Mutating an antibody Fv against ribosomal protein uS15

The target was small ribosomal subunit protein uS15 from Histophilus somni: MSLSTEKKAAIVAEFGRDAKDTGSSEVQIALLTAQINHLQAHFSTHKKDHHGRRGLLRMVSRRRKLLDYLKRTDLAKYSEIIARLGLRR

The starting Fv, with its heavy chain (HC) and light chain (LC) each numbered sequentially, was: VH: EVQLVQSGAEVKKPGSSVKVSCKASGYSSSTKPISWVRQAPGQGLEWMGEIVVNFDMIYYAQKFQGRVTITADESTSTAYMELSSLRSEDTAVYYCARAGNLDTPLAYWGQGTLVTVSS VL: NFMLTQPHSVSESPGKTVTISCTRSSGNIILGYVQWYQQRPGSAPTTVIYRNNERPSGVPDRFSGSIDSSSNSASLTISGLKTEDEADYYCQSFDSRHYALVFGGGTKLTVL

Structure prediction before any mutation:
């Protein structure tokens, strides 16, 4: 199940510069993190959803790429976002 | 415009607890991080902790771990800070402050709540 | 844990320029964006600099911020000093390792 429109808007407002900032690395990382967390709970109870599992793995890989990019381009922001999202690496 | 309105001043005895409220205007204010910062008379600013509602995270400064509890009620757009086992050194003005966005962690401040701890 | 150290007080005449330093005790200053807050007596703090060198709307451009990696410090510079600038100033950075907002000890600016 995907995030609600309301939840997505709240995350954009927290991590973006304004309500229109939906494409920045930090916003995309935050949205992916919320979706991954939601889907991980789903898969602990619905092991037969193999299509959904492919999607989850793709999201995790995409988040890693965005995090690597942010670390190279904005180290202070990277440090804050991993702490804010509970992603300790 | 975001406004943070805090509960009124309190006088407390040592060993008791205090719970300060911080009500944010507007619905979107309930989903942004809220920090608690205190300032003893004539002293500097001291961060106590923060609640990050969108990811169900609560963080406390090490100095206050075990004595402070931060909570939020999204339905009323209100955050709370409770400090227990009060001592005279806890006499301070207590502020809540809300993030604007990721770049502005303490963008909007409440008016402050004076807590006086005396016997 | 790192600390942010500021001078206790600075003073300068109207029209002149003052710089307030903020030195990080451990780890590199670039690991967390630095904010600066102004606090007048009896009032809550207000932001004058964020993201090292950015000004919020309404803050005069005579306020500026900078970072110096070699001294591991941040600086707030106020040019064209006015008597209304008399206040306490705090730097603040984020400690991602311990998840904490760290404040400097504060600097009292006196305008004579």

Nothing was measured experimentally; all structures and binding effects were predicted by computation.

1. The interface after mutating HC Glu50 to Trp and HC Asn54 to Gln was predicted to be far less stable. In CDR-H2, Glu50 had formed a salt bridge with target Arg84, and Asn54 had hydrogen-bonded to target Lys7 and Glu14. The variant could not be placed reliably, leaving its contacts unknown. Replacing a paired charge with a bulky ring was one plausible cause. The starting design remained the parent sequence.

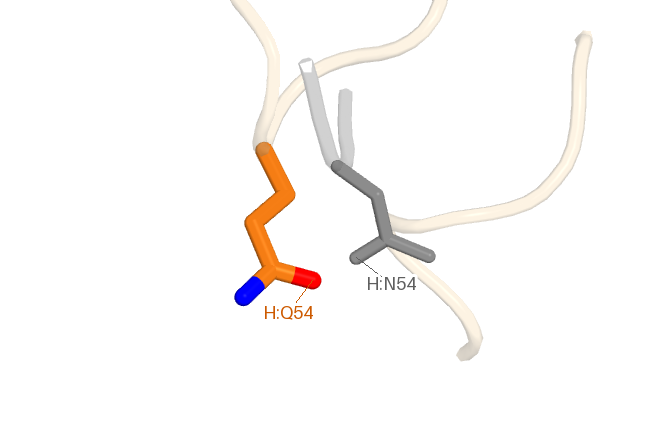
HC Asn54 to Gln, with the old binder overlaid on the new pose, old side chain gray and new orange; target residues, blue in close-ups, lie too far away to appear. Throughout, dashed lines are the polar contacts of just the one model drawn; the text counts only contacts that most of the models share.

2. Basically, mutating HC Phe55 to Met, HC Tyr59 to Asp and HC Asp103 to Trp pushed predicted binding sharply downward. In CDR-H2, Phe55 had covered target Phe15, Ala30, Thr33, Ala34 and Leu85, and HC Tyr59 had hydrogen-bonded to the target Ala83 backbone. Asp103 in CDR-H3 had paired with target Lys77. No dependable pose emerged, so the cost could not be apportioned, and the variant was dropped.

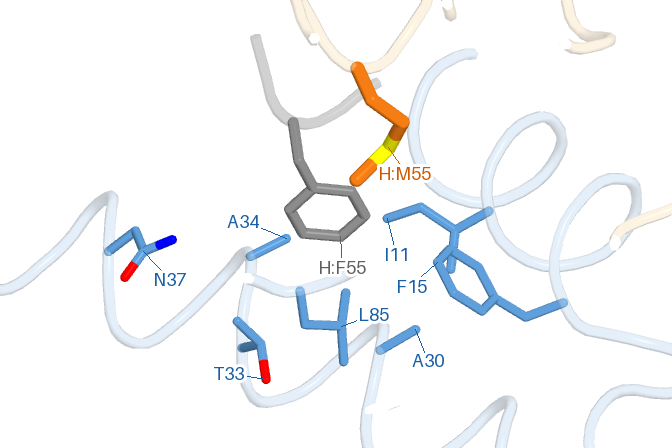
HC Phe55 to Met, with target Ile11, Phe15, Ala30, Thr33, Ala34 and Leu85.

3. Due to mutating HC Asn54 to Ile and LC Tyr99 to Val, the modelled interaction was undermined. HC Ile54 traded hydrogen bonds for packing against target Lys7 and Ile11. Val99 in CDR-L3 still met target Ala83 and Arg84, but without the tyrosine's hydrogen bond. HC Lys32, Pro33 and Val52 lost packing, while CDR-H1 gained hydrogen bonds to target Glu14. These mixed changes singled out no cause, and the parent sequence stayed.

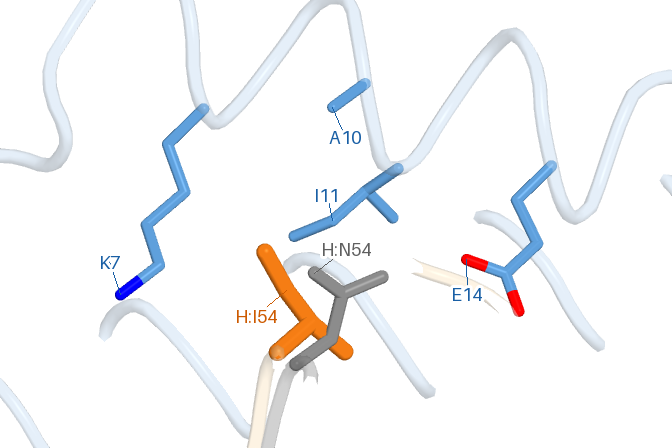
HC Asn54 to Ile, with target Lys7, Ala10, Ile11 and Glu14.

4. The interface after mutating HC Met57 to Lys, HC Leu102 to Lys and LC Tyr99 to Val was predicted to be more stable. Position 57 in CDR-H2 stayed peripheral. In CDR-H3, Lys102 gave up the leucine's packing and moved its backbone hydrogen bond from target Glu14 to Arg17. LC Val99 kept only target Ala83. New hydrogen bonds from HC Lys32 to the backbone of target Ala13 and Glu14 may have compensated. All three mutations were carried forward.

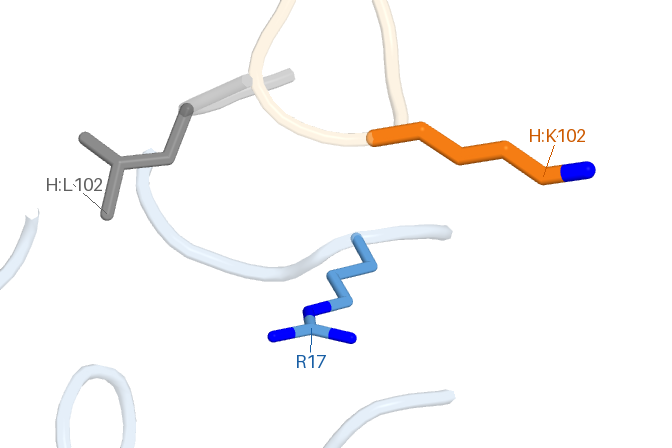
HC Leu102 to Lys, with target Arg17 and the old binder overlaid on the new pose.

5. Basically, mutating HC Lys32 to Phe and HC Asn54 to Val pushed predicted binding upward. Both positions shed hydrogen bonds: Phe32 in CDR-H1 simply rested against target Ala13 and Glu14, and HC Val54 against target Ile11. A compact nonpolar side chain may have suited that isoleucine, although neither mutation was tested alone. This variant became the parent sequence.

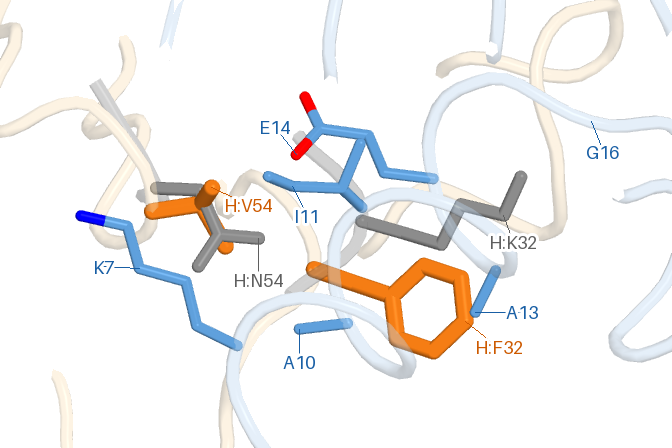
HC Asn54 to Val and Lys32 to Phe, with target Lys7, Ala10, Ile11, Ala13 and Glu14.

6. Due to mutating HC Phe55 to Ile and LC Arg51 to Tyr, the modelled interaction was severely undermined. HC Ile55 reached only Leu85 of the target patch that the ring had covered. Tyr51 in CDR-L2 contacted target Arg17 and hydrogen-bonded to target Lys77, but the arginine's salt bridge to target Asp74 was gone. Either loss could have been costly, and neither mutation was kept.

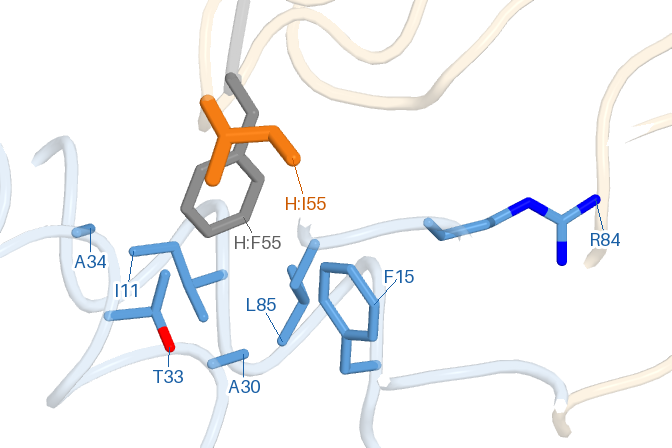
HC Phe55 to Ile, with target Phe15, Ala30, Thr33, Ala34 and Leu85.

7. The interface after mutating HC Asn101 to Arg and HC Lys102 to Arg was predicted to be less stable. In CDR-H3, position 101 lost its hydrogen bond to the target Arg17 backbone. HC Lys102 had formed a salt bridge with target Glu26 in this parent, whereas its replacement lay against target Arg17. HC Phe55 also left target Phe15 and Ala30, suggesting that the paired arginines disturbed the fit beyond their own loop. The parent sequence stayed.

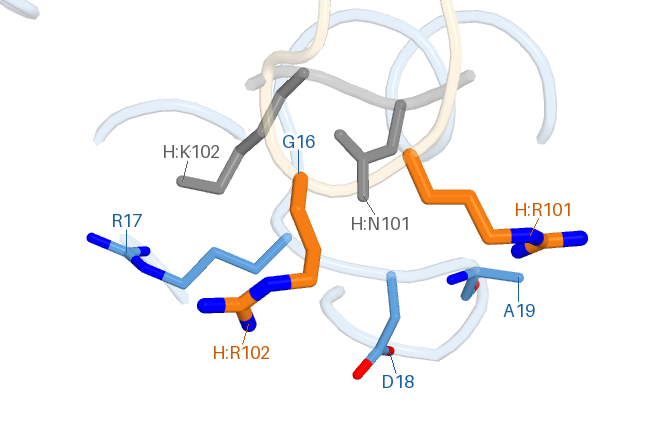
HC Lys102 to Arg and Asn101 to Arg, with target Gly16, Arg17, Asp18 and Ala19 and the old binder overlaid.

8. Basically, mutating HC Val52 to Leu and HC Asn101 to Ser left predicted binding about where it was. The longer Leu52 in CDR-H2 reached target Arg84, while HC Ser101 lost the asparagine's hold on target Arg17. Gain and loss may have cancelled, and neither mutation was kept.

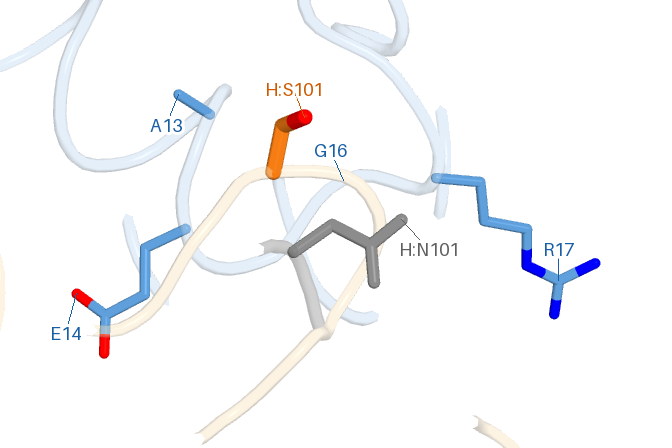
HC Asn101 to Ser, with target Ala13, Glu14, Gly16 and Arg17.

9. Due to mutating HC Phe32 to Lys and HC Val52 to Ala, the modelled interaction was reinforced. The restored lysine donated hydrogen bonds to the backbone of target Ala13 and Glu14, which a phenyl ring cannot do. HC position 52 only grazed the target before and after. The new bonds, or added packing of HC Val54 against target Ala10 and Glu14, may have helped. Both mutations entered the parent sequence.

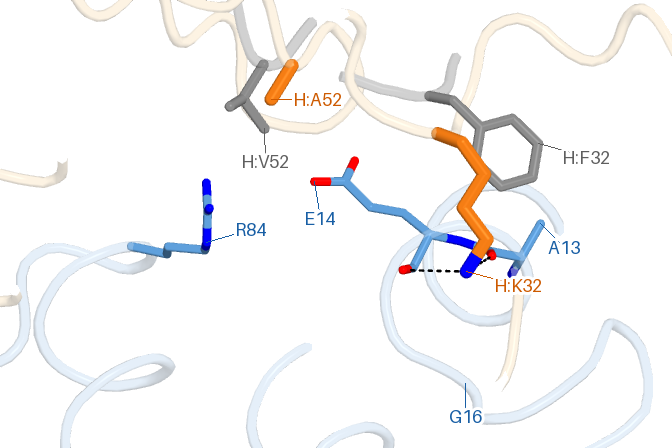
HC Phe32 to Lys and Val52 to Ala, with target Ala13, Glu14, Gly16 and Arg84.

10. The interface after mutating HC Ala52 to Arg and LC Phe94 to Tyr was predicted to be far less stable. HC Arg52 gained a salt bridge with target Glu14 but brought its positive charge close to target Arg84. Tyr94 in CDR-L3 preserved the packing against target Glu80, Ala83 and Arg84. Repulsion or crowding by the new arginine seemed the likelier cause, though the added hydroxyl could not be excluded. The variant was dropped.

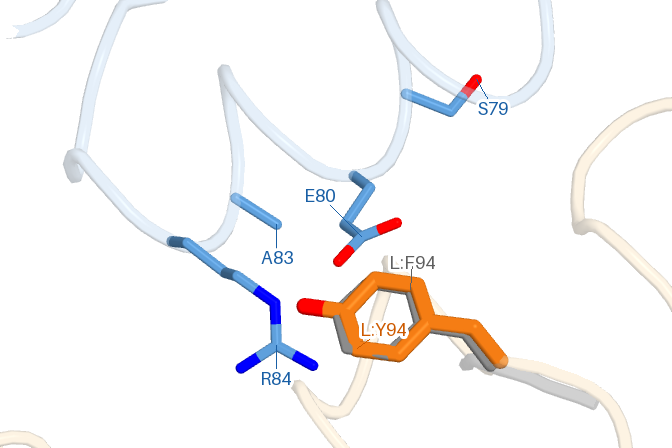
LC Phe94 to Tyr, with target Ser79, Glu80, Ala83 and Arg84.

11. Basically, mutating HC Pro33 to Ala, HC Gly100 to Arg and HC Lys102 to Leu pushed predicted binding neither way. Positions 33 in CDR-H1 and 100 in CDR-H3 made little contact in either form. HC Leu102 nestled against target Glu14, Phe15, Glu80 and Arg84. However, HC Lys32 lost hydrogen bonds and HC Asp103 approached the like charge of target Glu80, perhaps offsetting that packing. The parent sequence stayed.

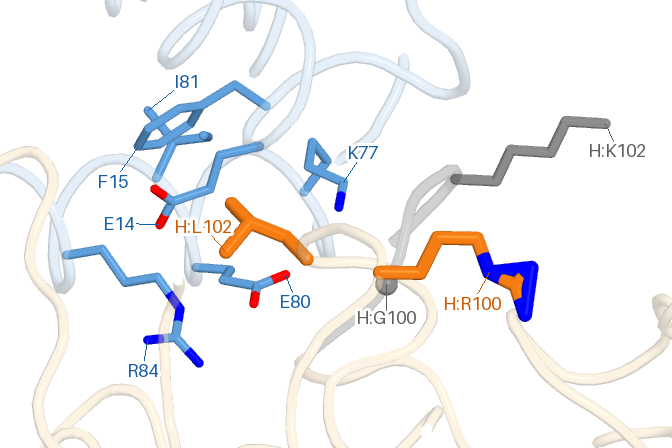
HC Lys102 to Leu and Gly100 to Arg, with target Glu14, Phe15, Glu80 and Arg84 and the old binder overlaid.

12. Due to mutating HC Thr31 to Gly, HC Lys32 to Phe and HC Pro33 to Ser, the modelled interaction was undermined. Along CDR-H1, Gly31 lost the packing against target Ala10, and the phenylalanine found no lasting contact in place of the lysine's hydrogen bonds. A new hydrogen bond from HC Ser33 to target Glu14 apparently did not compensate. Adding glycine while removing proline may also have loosened the loop. None was kept.

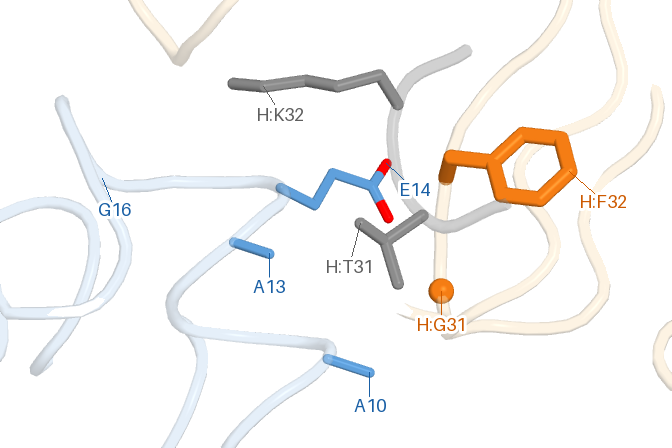
HC Lys32 to Phe and Thr31 to Gly, with target Ala10, Ala13, Glu14 and Gly16.

13. The interface after mutating HC Thr31 to Gly, LC Ile30 to Arg and LC Ser96 to Asn was predicted to be about as stable as before. Arg30 in CDR-L1 still leaned on target Leu75, and Asn96 in CDR-L3 preserved the hydrogen bond to target Ser79. HC Gly31 again gave up packing against target Ala10, suggesting that this contact mattered little. The parent sequence stayed.

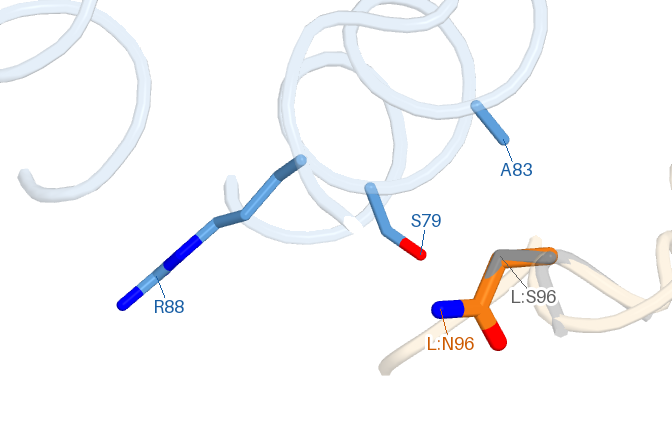
LC Ser96 to Asn, with target Ser79, Ala83 and Arg88.

14. Basically, mutating HC Thr31 to Ser, HC Val53 to Pro and HC Lys102 to Leu pushed predicted binding slightly upward. HC Ser31 only brushed target Ala10, and position 53 in CDR-H2 still made no lasting contact. HC Leu102 exchanged a backbone hydrogen bond to target Arg17 for packing against target Phe15, Lys77, Glu80 and Ile81. This nonpolar contact may have narrowly outweighed the hydrogen bonds lost by HC Lys32. All three mutations were carried forward.

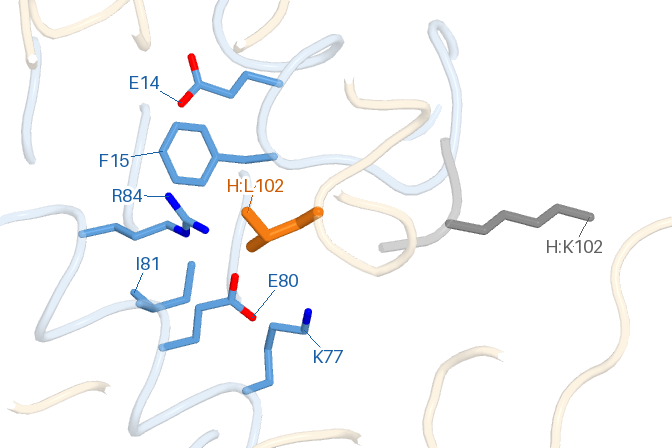
HC Lys102 to Leu, with target Phe15, Lys77, Glu80 and Ile81 and the old binder overlaid.

15. Due to mutating HC Ile58 to Thr, HC Asn101 to Pro and HC Leu102 to Lys, the modelled interaction was undermined. Position 58 in CDR-H2 had no persistent contact either way. HC Pro101, unable to donate a hydrogen bond, lost the one to the target Arg17 backbone. HC Lys102 bonded to that backbone instead but abandoned the leucine's packing. The combined CDR-H3 losses were a plausible cause, and the variant was dropped.

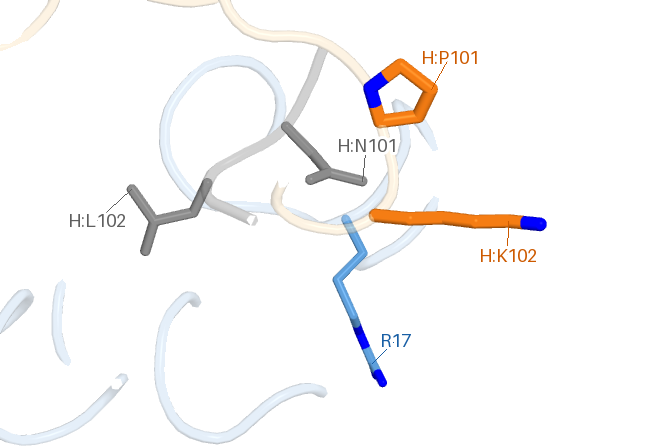
HC Leu102 to Lys and Asn101 to Pro, with target Arg17 and the old binder overlaid.

Variant 14 was the best overall, with a confidently modelled interface and far better predicted binding than the start. Its net mutations were HC Thr31 to Ser, Val52 to Ala, Val53 to Pro, Asn54 to Val and Met57 to Lys, plus LC Tyr99 to Val.

Its sequence was: VH: EVQLVQSGAEVKKPGSSVKVSCKASGYSSSSKPISWVRQAPGQGLEWMGEIAPVFDKIYYAQKFQGRVTITADESTSTAYMELSSLRSEDTAVYYCARAGNLDTPLAYWGQGTLVTVSS VL: NFMLTQPHSVSESPGKTVTISCTRSSGNIILGYVQWYQQRPGSAPTTVIYRNNERPSGVPDRFSGSIDSSSNSASLTISGLKTEDEADYYCQSFDSRHVALVFGGGTKLTVL

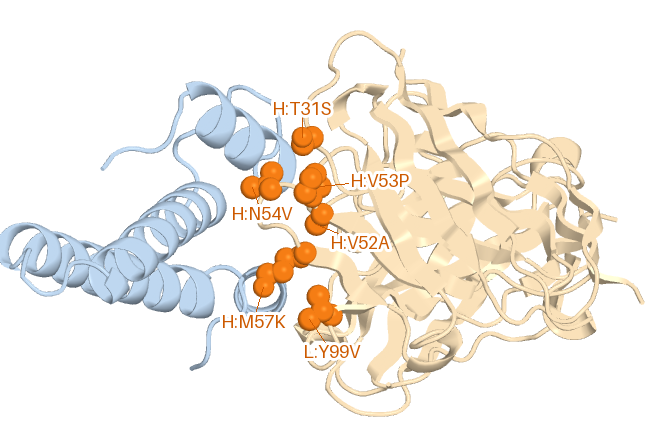
The final complex, with the target pale blue, the binder pale orange and side chains that differ from the start as orange spheres.

Because mutations always came in groups, the preferences of single positions were inferences. The predictions favored an aromatic ring at HC 55, spread over target Phe15, Ala30, Thr33, Ala34 and Leu85, beside a compact valine at HC 54 against target Ile11. They also favored keeping the salt bridges from HC Glu50 to target Arg84, HC Asp103 to target Lys77, and LC Arg51 to target Asp74. LC Tyr33 and Phe94 supplied further aromatic packing along a target helix.

In CDR-H3, the predictions favored an asparagine at HC 101, able to hydrogen-bond to the target Arg17 backbone. HC 102 and HC 32 depended on context: leucine or lysine at the former, and lysine or phenylalanine at the latter, each appeared in an improved variant. The combinations to avoid were those that removed the HC Phe55 ring, broke those salt bridges, put arginine at HC 52 beside target Arg84, or replaced HC 31 to 33, or HC 101 and 102, all at once.